Tuning a minibinder against a STAS domain protein

The target is a STAS domain-containing protein from Georgenia.

Target sequence: MARAQEAGWVSVLASETATRLVLTGELDEAVIHDLRAAVDAAARRALPTEIDARNVTFMDSSSVAALTRLAARLSTRPRLIEPPELLRFLLDVTKLDEAMDVVEQDPGFVGEPLHRKPDVTPA

Starting binder: DNLFDGMSREEFREYVAEVDERQREKNAELAKRDPELAREADRAFLRLLRSIPRDFREAQRAARARQ

Co-folded model of the target and the binder:
């Protein structure tokens, strides 16, 4: 039956030596603010940064631009981990991923979430 | 470091035309191997292409603010 479209989701994992952005689903206007916040957090850490794209089903040009801006703020090129064939096709056709290095096999990451959902505080 | 920074209207039209031609060529090749993925890629491409004019406007506005 029709494939369910998943809302985009962004999280940040941190270790003492690296940062990993974990991206899931469709990255578009619905999550661009979350993505930009994650990009800013990763840039402030100023460590080698990886972008886990294995569960990304779509990425619009603003989302790619946000990741490209991250690359400009870091001393090393971010690594795009295991992008699905559909995403690789789109980025290749449009050349929007020229600021990143594609890695086909995840080298692994041991770290903890940097961003937790805020506590809902009764006012 | 926006892809569209400093791009004129003519350069943008040329970029879009080039991307559209690349899509047709690469999608036709993909369709020989995986027609369902080629159809999905075409839908995703059209959706991504629609987002590019917005980013172009953002880049132009940023460049003008820098003067």
């Amino acid at each position: 039956m029709a494939r369910a479209q998943e809302a985009g989701w962004v999280s940040v994992l941190a270790s003492e030596t690296a940062t990993r952005l974990v991206l899931t689903g469709e990255l578009d206007e619905a999550v661009i603010h979350d993505l930009r916040a994650a990009v800013d957090a990763a840039a402030r850490r100023a460590l080698p940064t990886e972008i886990d794209a294995r569960n990304v089903t779509f990425m619009d040009s603003s989302s790619v631009a946000a990741l490209t801006r991250l690359a400009a703020r870091l001393s090393t090129r971010p690594r795009l981990i295991e992008p699905p064939e559909l995403l690789r096709f789109l980025l290749d056709v449009t050349k929007l991923d020229e600021a990143m290095d594609v890695v086909e096999q995840d080298p692994g990451f041991v770290g903890e979430p940097l961003h937790r959902k805020p506590d809902v505080t009764p006012a | 470091d926006n892809l569209f920074d400093g791009m004129s209207r003519e350069e943008f039209r040329e970029y879009v035309a080039e991307v559209d031609e690349r899509q047709r060529e690469k999608n036709a090749e993909l369709a020989k191997r995986d027609p369902e993925l080629a159809r999905e890629a075409d839908r995703a491409f059209l959706r991504l292409l629609r987002s590019i004019p917005r980013d172009f406007r953002e880049a132009q506005r940023a460049a003008r603010a820098r003067q």

The structures here are computed rather than measured, so read every effect on binding as a prediction.

Trial 1 makes the replacement D1V, and the modelled interaction stays about the same. In the binder's opening loop, D1 only brushes the target's R69, and valine brushes T68 and A72 instead. Binder residues L3, V19 and K26 lose some packing, but trading one glancing contact for another seems to matter little. The starting design remains the incumbent, the best design so far.

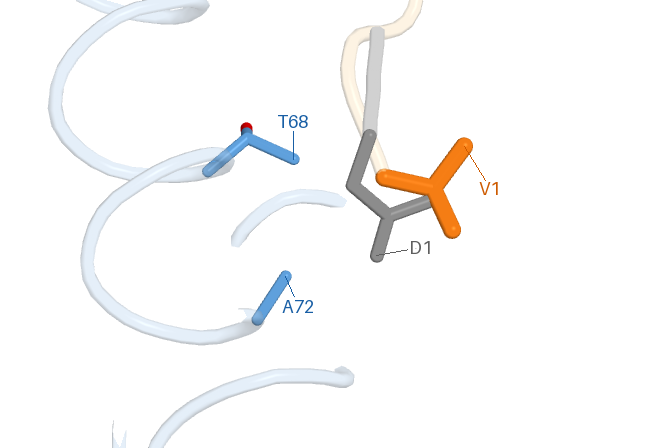
D1V near the target's T68 and A72, with the old side chain in gray, the new one in orange and target residues in blue. Only one of the repeated predictions is pictured each time, with dashes for its possible hydrogen bonds; the text follows the consensus of the predictions, so the two can differ.

Trial 2 combines S8T, N27L and D42Y, and the modelled interaction gets stronger. Position 27, in the binder's first helix, goes from grazing the target's F89 to packing against it, and binder F45 reaches that ring too. Leucine is a more natural partner for an aromatic ring than the polar asparagine. Positions 8 and 42 have no steady target contact before or after. The gain comes even though binder L3 and V19 lose packing and Y15 loses its hydrogen bond to the backbone of target T94. N27L is the likeliest contributor, though the trial cannot separate the three. All are carried into the new incumbent.

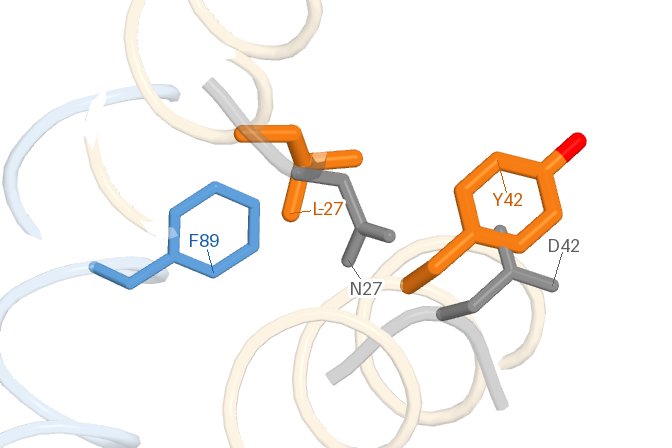
N27L and D42Y, shown with the target's F89.

With R22E and D55E in trial 3, the modelled interaction becomes much weaker. R22, in the first helix, had a salt bridge and a backbone hydrogen bond with the target's D92, and lay against V93 and K95. Glutamate holds none of these and brings a negative charge toward an aspartate. In the second helix, D55 had hydrogen bonds to target S61 and the backbone of S62. E55 keeps the charge but makes no steady contact, perhaps because its extra carbon carries the carboxylate too far. Salt bridges from binder D1 and E18 also disappear. Either replacement could be costly, and neither is kept.

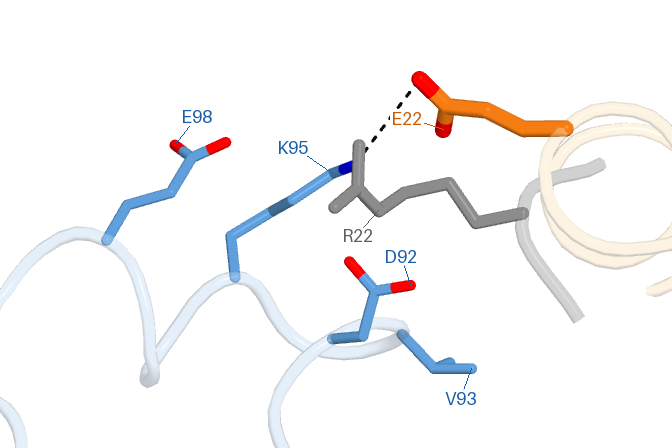
R22E beside the target's D92, V93, K95 and E98.

Trial 4 brings R22Y, A44V and L48F, which together weaken the modelled interaction. Tyrosine still lies against target V93 and K95 and hydrogen bonds to D92, but gives up arginine's salt bridge and backbone bond. In the second helix, A44 sat against target L86 and L90, whereas valine meets F58. Phenylalanine at 48 leaves F58, keeps D60 and T94, and adds S61, V64 and L90. The larger side chains may rearrange the fit without improving it, though the cost cannot be assigned to any one of them. The incumbent stands.

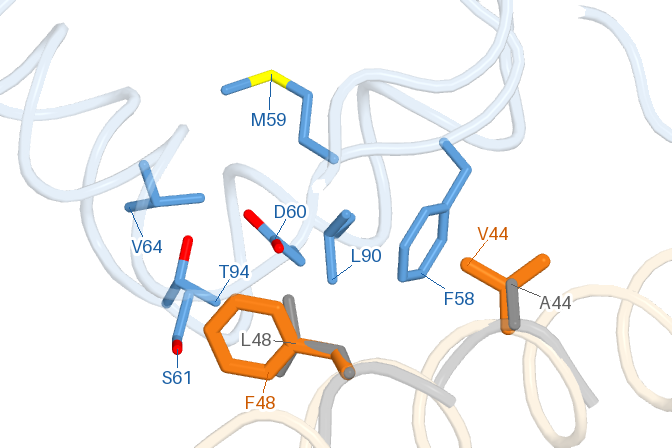
L48F and A44V among the target's F58, M59, D60, S61, V64, L90 and T94.

Trial 5 introduces L30E and R33E, and the modelled interaction is far weaker. Both positions lie late in the first helix near the target's E85, which L30 grazed and R33 held in a salt bridge. Two new carboxylates facing a glutamate plausibly turn attraction into repulsion. The variant has no reliably predicted placement on the target, so its new contacts cannot be read. It is dropped.

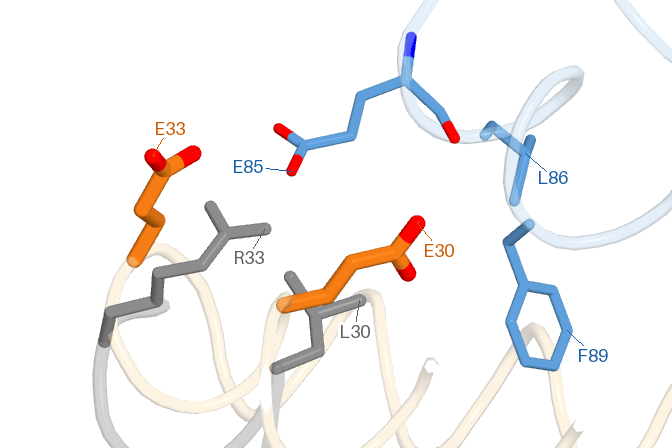
L30E and R33E laid onto the earlier design's pose, with the target's E85, L86 and F89.

In trial 6, Q23L and P53Y strengthen the modelled interaction. Q23, in the first helix, rested on the target's F89 and V93, while leucine rests on F89 alone. Position 53 has no steady target contact in either form, and binder F45, L48 and S51 each lose a contact, so the contacts do not explain the gain. Leucine may suit the greasy surface better than an amide, and removing a proline may steady the second helix, but both ideas are inferences. The pair joins the incumbent.

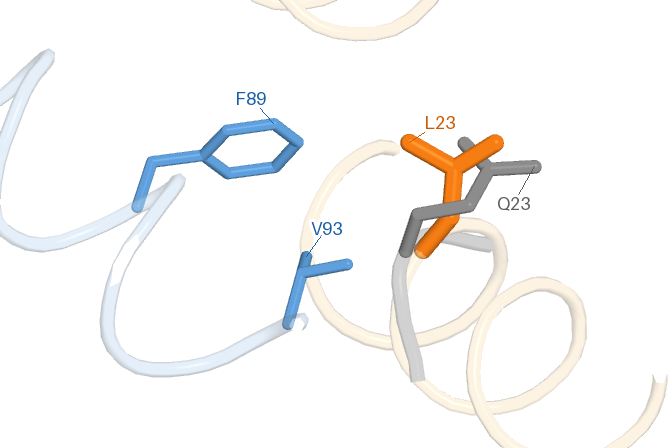
Q23L next to the target's F89 and V93.

Trial 7 pairs E14A with E40L and leaves the modelled interaction essentially unchanged. Position 14, in the first helix, has no steady contact with the target. Position 40, in the second, only skims target L86 as either glutamate or leucine. A hydrophobic side chain probably needs to get closer to be useful. Neither replacement is retained.

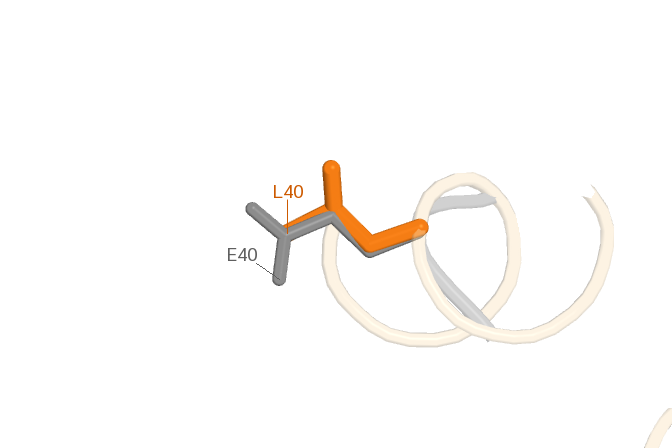
E40L, with no target residue near enough to draw.

After E14A, E29A and D34N in trial 8, the modelled interaction is much as before. These binder positions, two in the first helix and one in the loop between helices, make no steady target contact either way. Removing their negative charges brings no evident benefit, and the incumbent is unchanged.

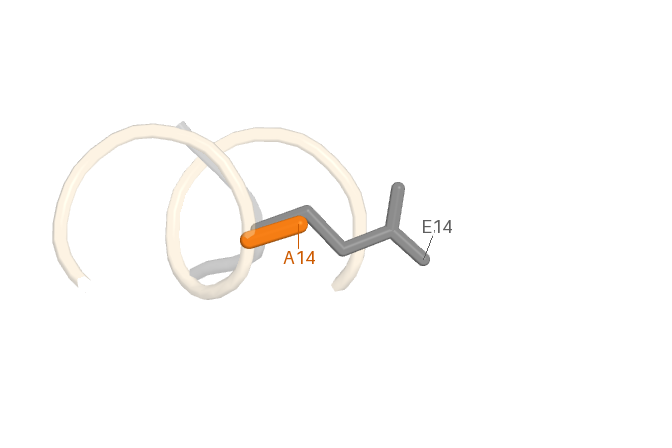
E14A, with no target residue within drawing range.

Trial 9 tests R9E with E40L, and again the modelled interaction holds level. The charge reversal falls at a first-helix position with no steady target contact, and L40 still only skims target L86. Binder L3 picks up packing against target V64, to no clear effect. The incumbent stays.

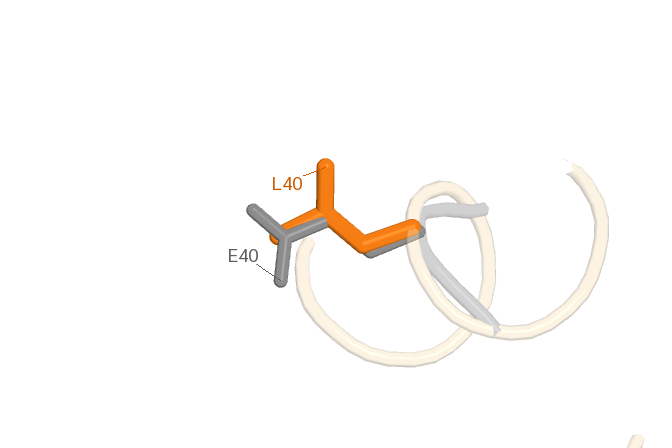
E40L in trial 9, with no target residue close enough to show.

The replacements in trial 10 are D1P, L37Q and F45W, and the modelled interaction gets weaker. In this incumbent, D1 forms a salt bridge with the target's R69, which the uncharged proline can only lean against. In the second helix, L37 packed against target E85, while glutamine just grazes E85 and L86. The larger tryptophan at 45 shifts from target V93 to T94. Binder R54 and D55 gain hydrogen bonds to target S62, apparently too little to compensate. No single replacement can be blamed, and all three are discarded.

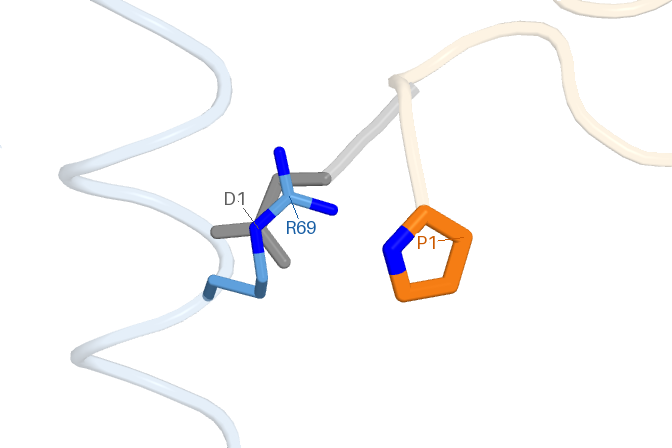
D1P by the target's R69, with the old binder laid onto the new pose.

Trial 11 takes the binder's E29A alone, with no real change in the modelled interaction. Neither glutamate nor alanine makes steady contact with the target from this first-helix position. That agrees with trial 8, and the replacement is left out.

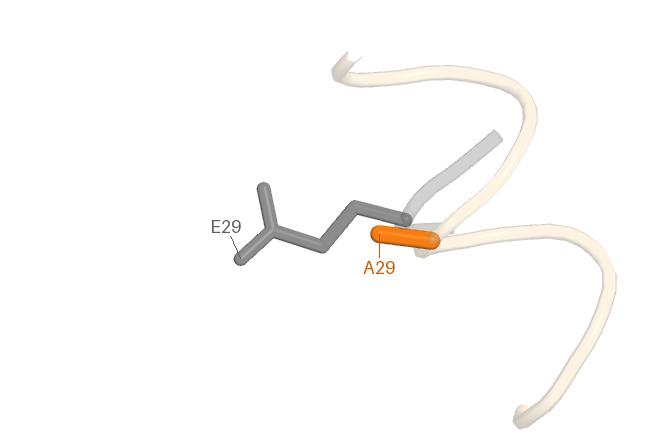
E29A, with no target residue near enough to appear.

E40L by itself, in trial 12, leaves the modelled interaction about where it was. Both side chains only graze the target's L86. This suggests that its partners in trials 7 and 9 were not masking a benefit. The incumbent keeps its glutamate.

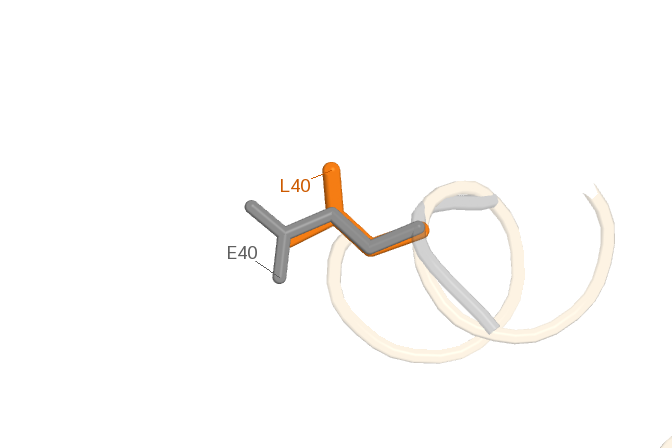
E40L in trial 12, with no target residue within drawing range.

Trial 13 makes the single replacement R24E, and the modelled interaction grows stronger. Neither side chain at this first-helix position contacts the target steadily, so the effect appears indirect. Binder L3 gains packing against target T68 and L96, and Y15 regains its hydrogen bond to the backbone of T94, while V19 loses touch with V93. The new charge may alter how the helix settles, though the contacts do not show how. R24E enters the incumbent.

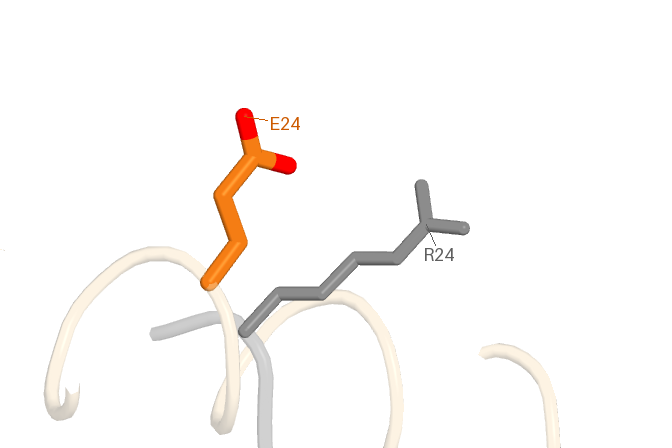
R24E, with no target residue close enough to draw.

R22Y on its own makes the modelled interaction far weaker in trial 14. Here R22 hydrogen bonds to the backbone of target V93 and lies against V93 and K95. Tyrosine bonds to D92 and packs against D92 and V93, losing the backbone bond and K95. The binder's L3 and Y15 also lose the contacts they gained in trial 13. Every replacement tried at 22 gives up a hydrogen bond to the target backbone, which suggests that arginine's long, flexible reach to this helix end is what matters. R22 stays.

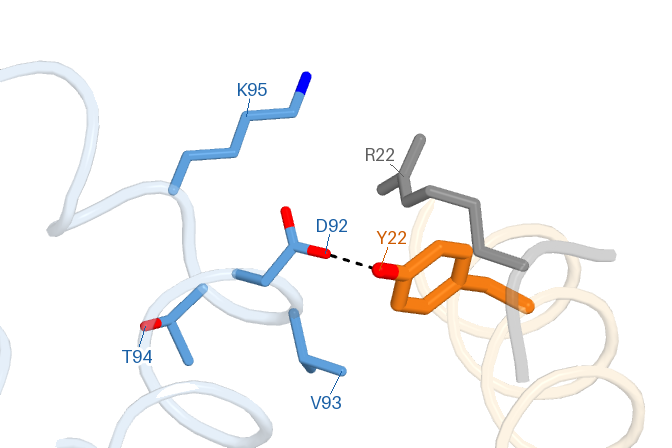
R22Y against the target's D92, V93, T94 and K95.

Trial 15 combines Y15M, L30F and L48F, and the modelled interaction weakens sharply. Y15, in the first helix, packed against target T94 and hydrogen bonded to its backbone. Methionine has no hydroxyl and makes no steady contact. Phenylalanine at 30 moves from target F89 to E85, a less natural partner for a hydrophobic ring. At 48, phenylalanine leaves F58 and L96 and takes up the same neighbours as in trial 4. Binder L3, L23 and L37 lose packing as well. The causes cannot be separated, and the set is rejected.

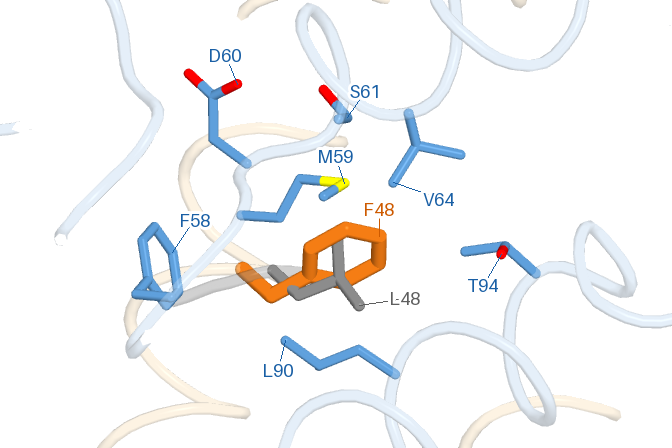
L48F amid the target's F58, M59, D60, S61, V64, L90 and T94.

With Y15Q and D55N, trial 16 yields a much weaker modelled interaction. Glutamine can form hydrogen bonds, but it loses touch with target T94, perhaps for want of tyrosine's reach and flat ring. N55 keeps a hydrogen bond to target S62 but loses those to S61 and the S62 backbone. Alongside D55E, this hints that both aspartate's length and its charge suit the site, although neither replacement was tested alone. Nearby, binder R47 loses its salt bridge to target D28, and R54 its bond to S62. The incumbent is retained.

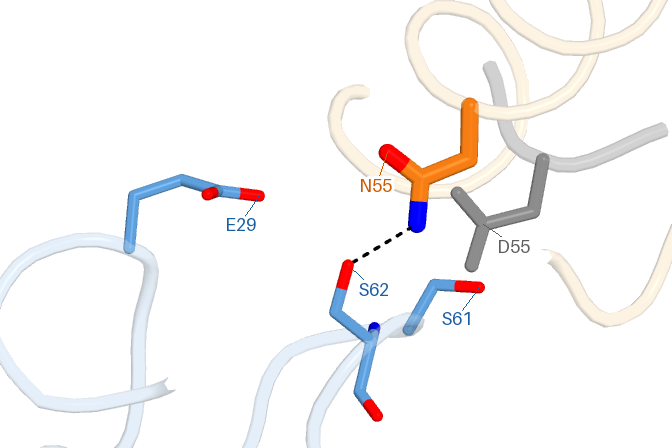
D55N near the target's E29, S61 and S62.

The best design overall is the incumbent from trial 13, carrying S8T, Q23L, R24E, N27L, D42Y and P53Y. Its modelled interaction is far stronger than the starting design's, and its interface is predicted with confidence.

Final binder: DNLFDGMTREEFREYVAEVDERLEEKLAELAKRDPELAREAYRAFLRLLRSIYRDFREAQRAARARQ

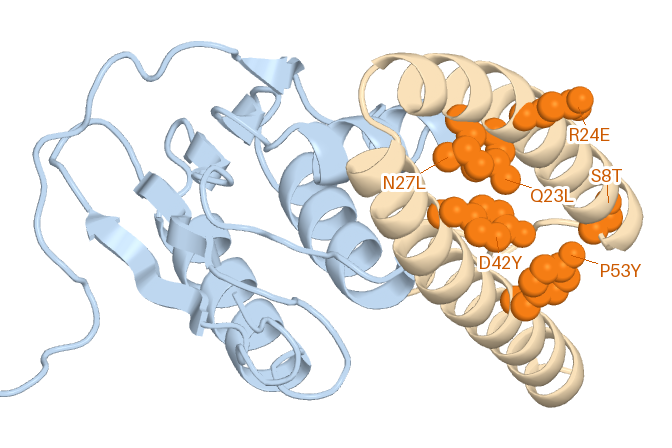
The final complex, with the target in pale blue, the binder in pale orange and the side chains that differ from the start as orange spheres.

For this target, the predictions favor a hydrophobic core with well-placed polar contacts around it. The target's F89, L90 and V93 are covered by binder leucines at 23, 27, 30 and 48, alanines at 41 and 44, and F45. At the end of that target helix, the predictions favor arginine at binder position 22 and, less directly, tyrosine at 15, each bonding to the backbone. The target's acidic residues are met by binder arginines, with R33 at E85, R47 at E26 and D28, and R54 at E29 and D60. Its S61 and S62 appear best served by aspartate at binder position 55.

The predictions argue against acids facing the target's E85 or D92, and against tyrosine at binder position 22. Larger side chains at binder positions 30, 44, 45 and 48 also appear only in weaker models, though always alongside other replacements. Most changes away from the interface have little predicted effect, but the preference for glutamate at binder position 24 shows that a residue can matter without touching the target.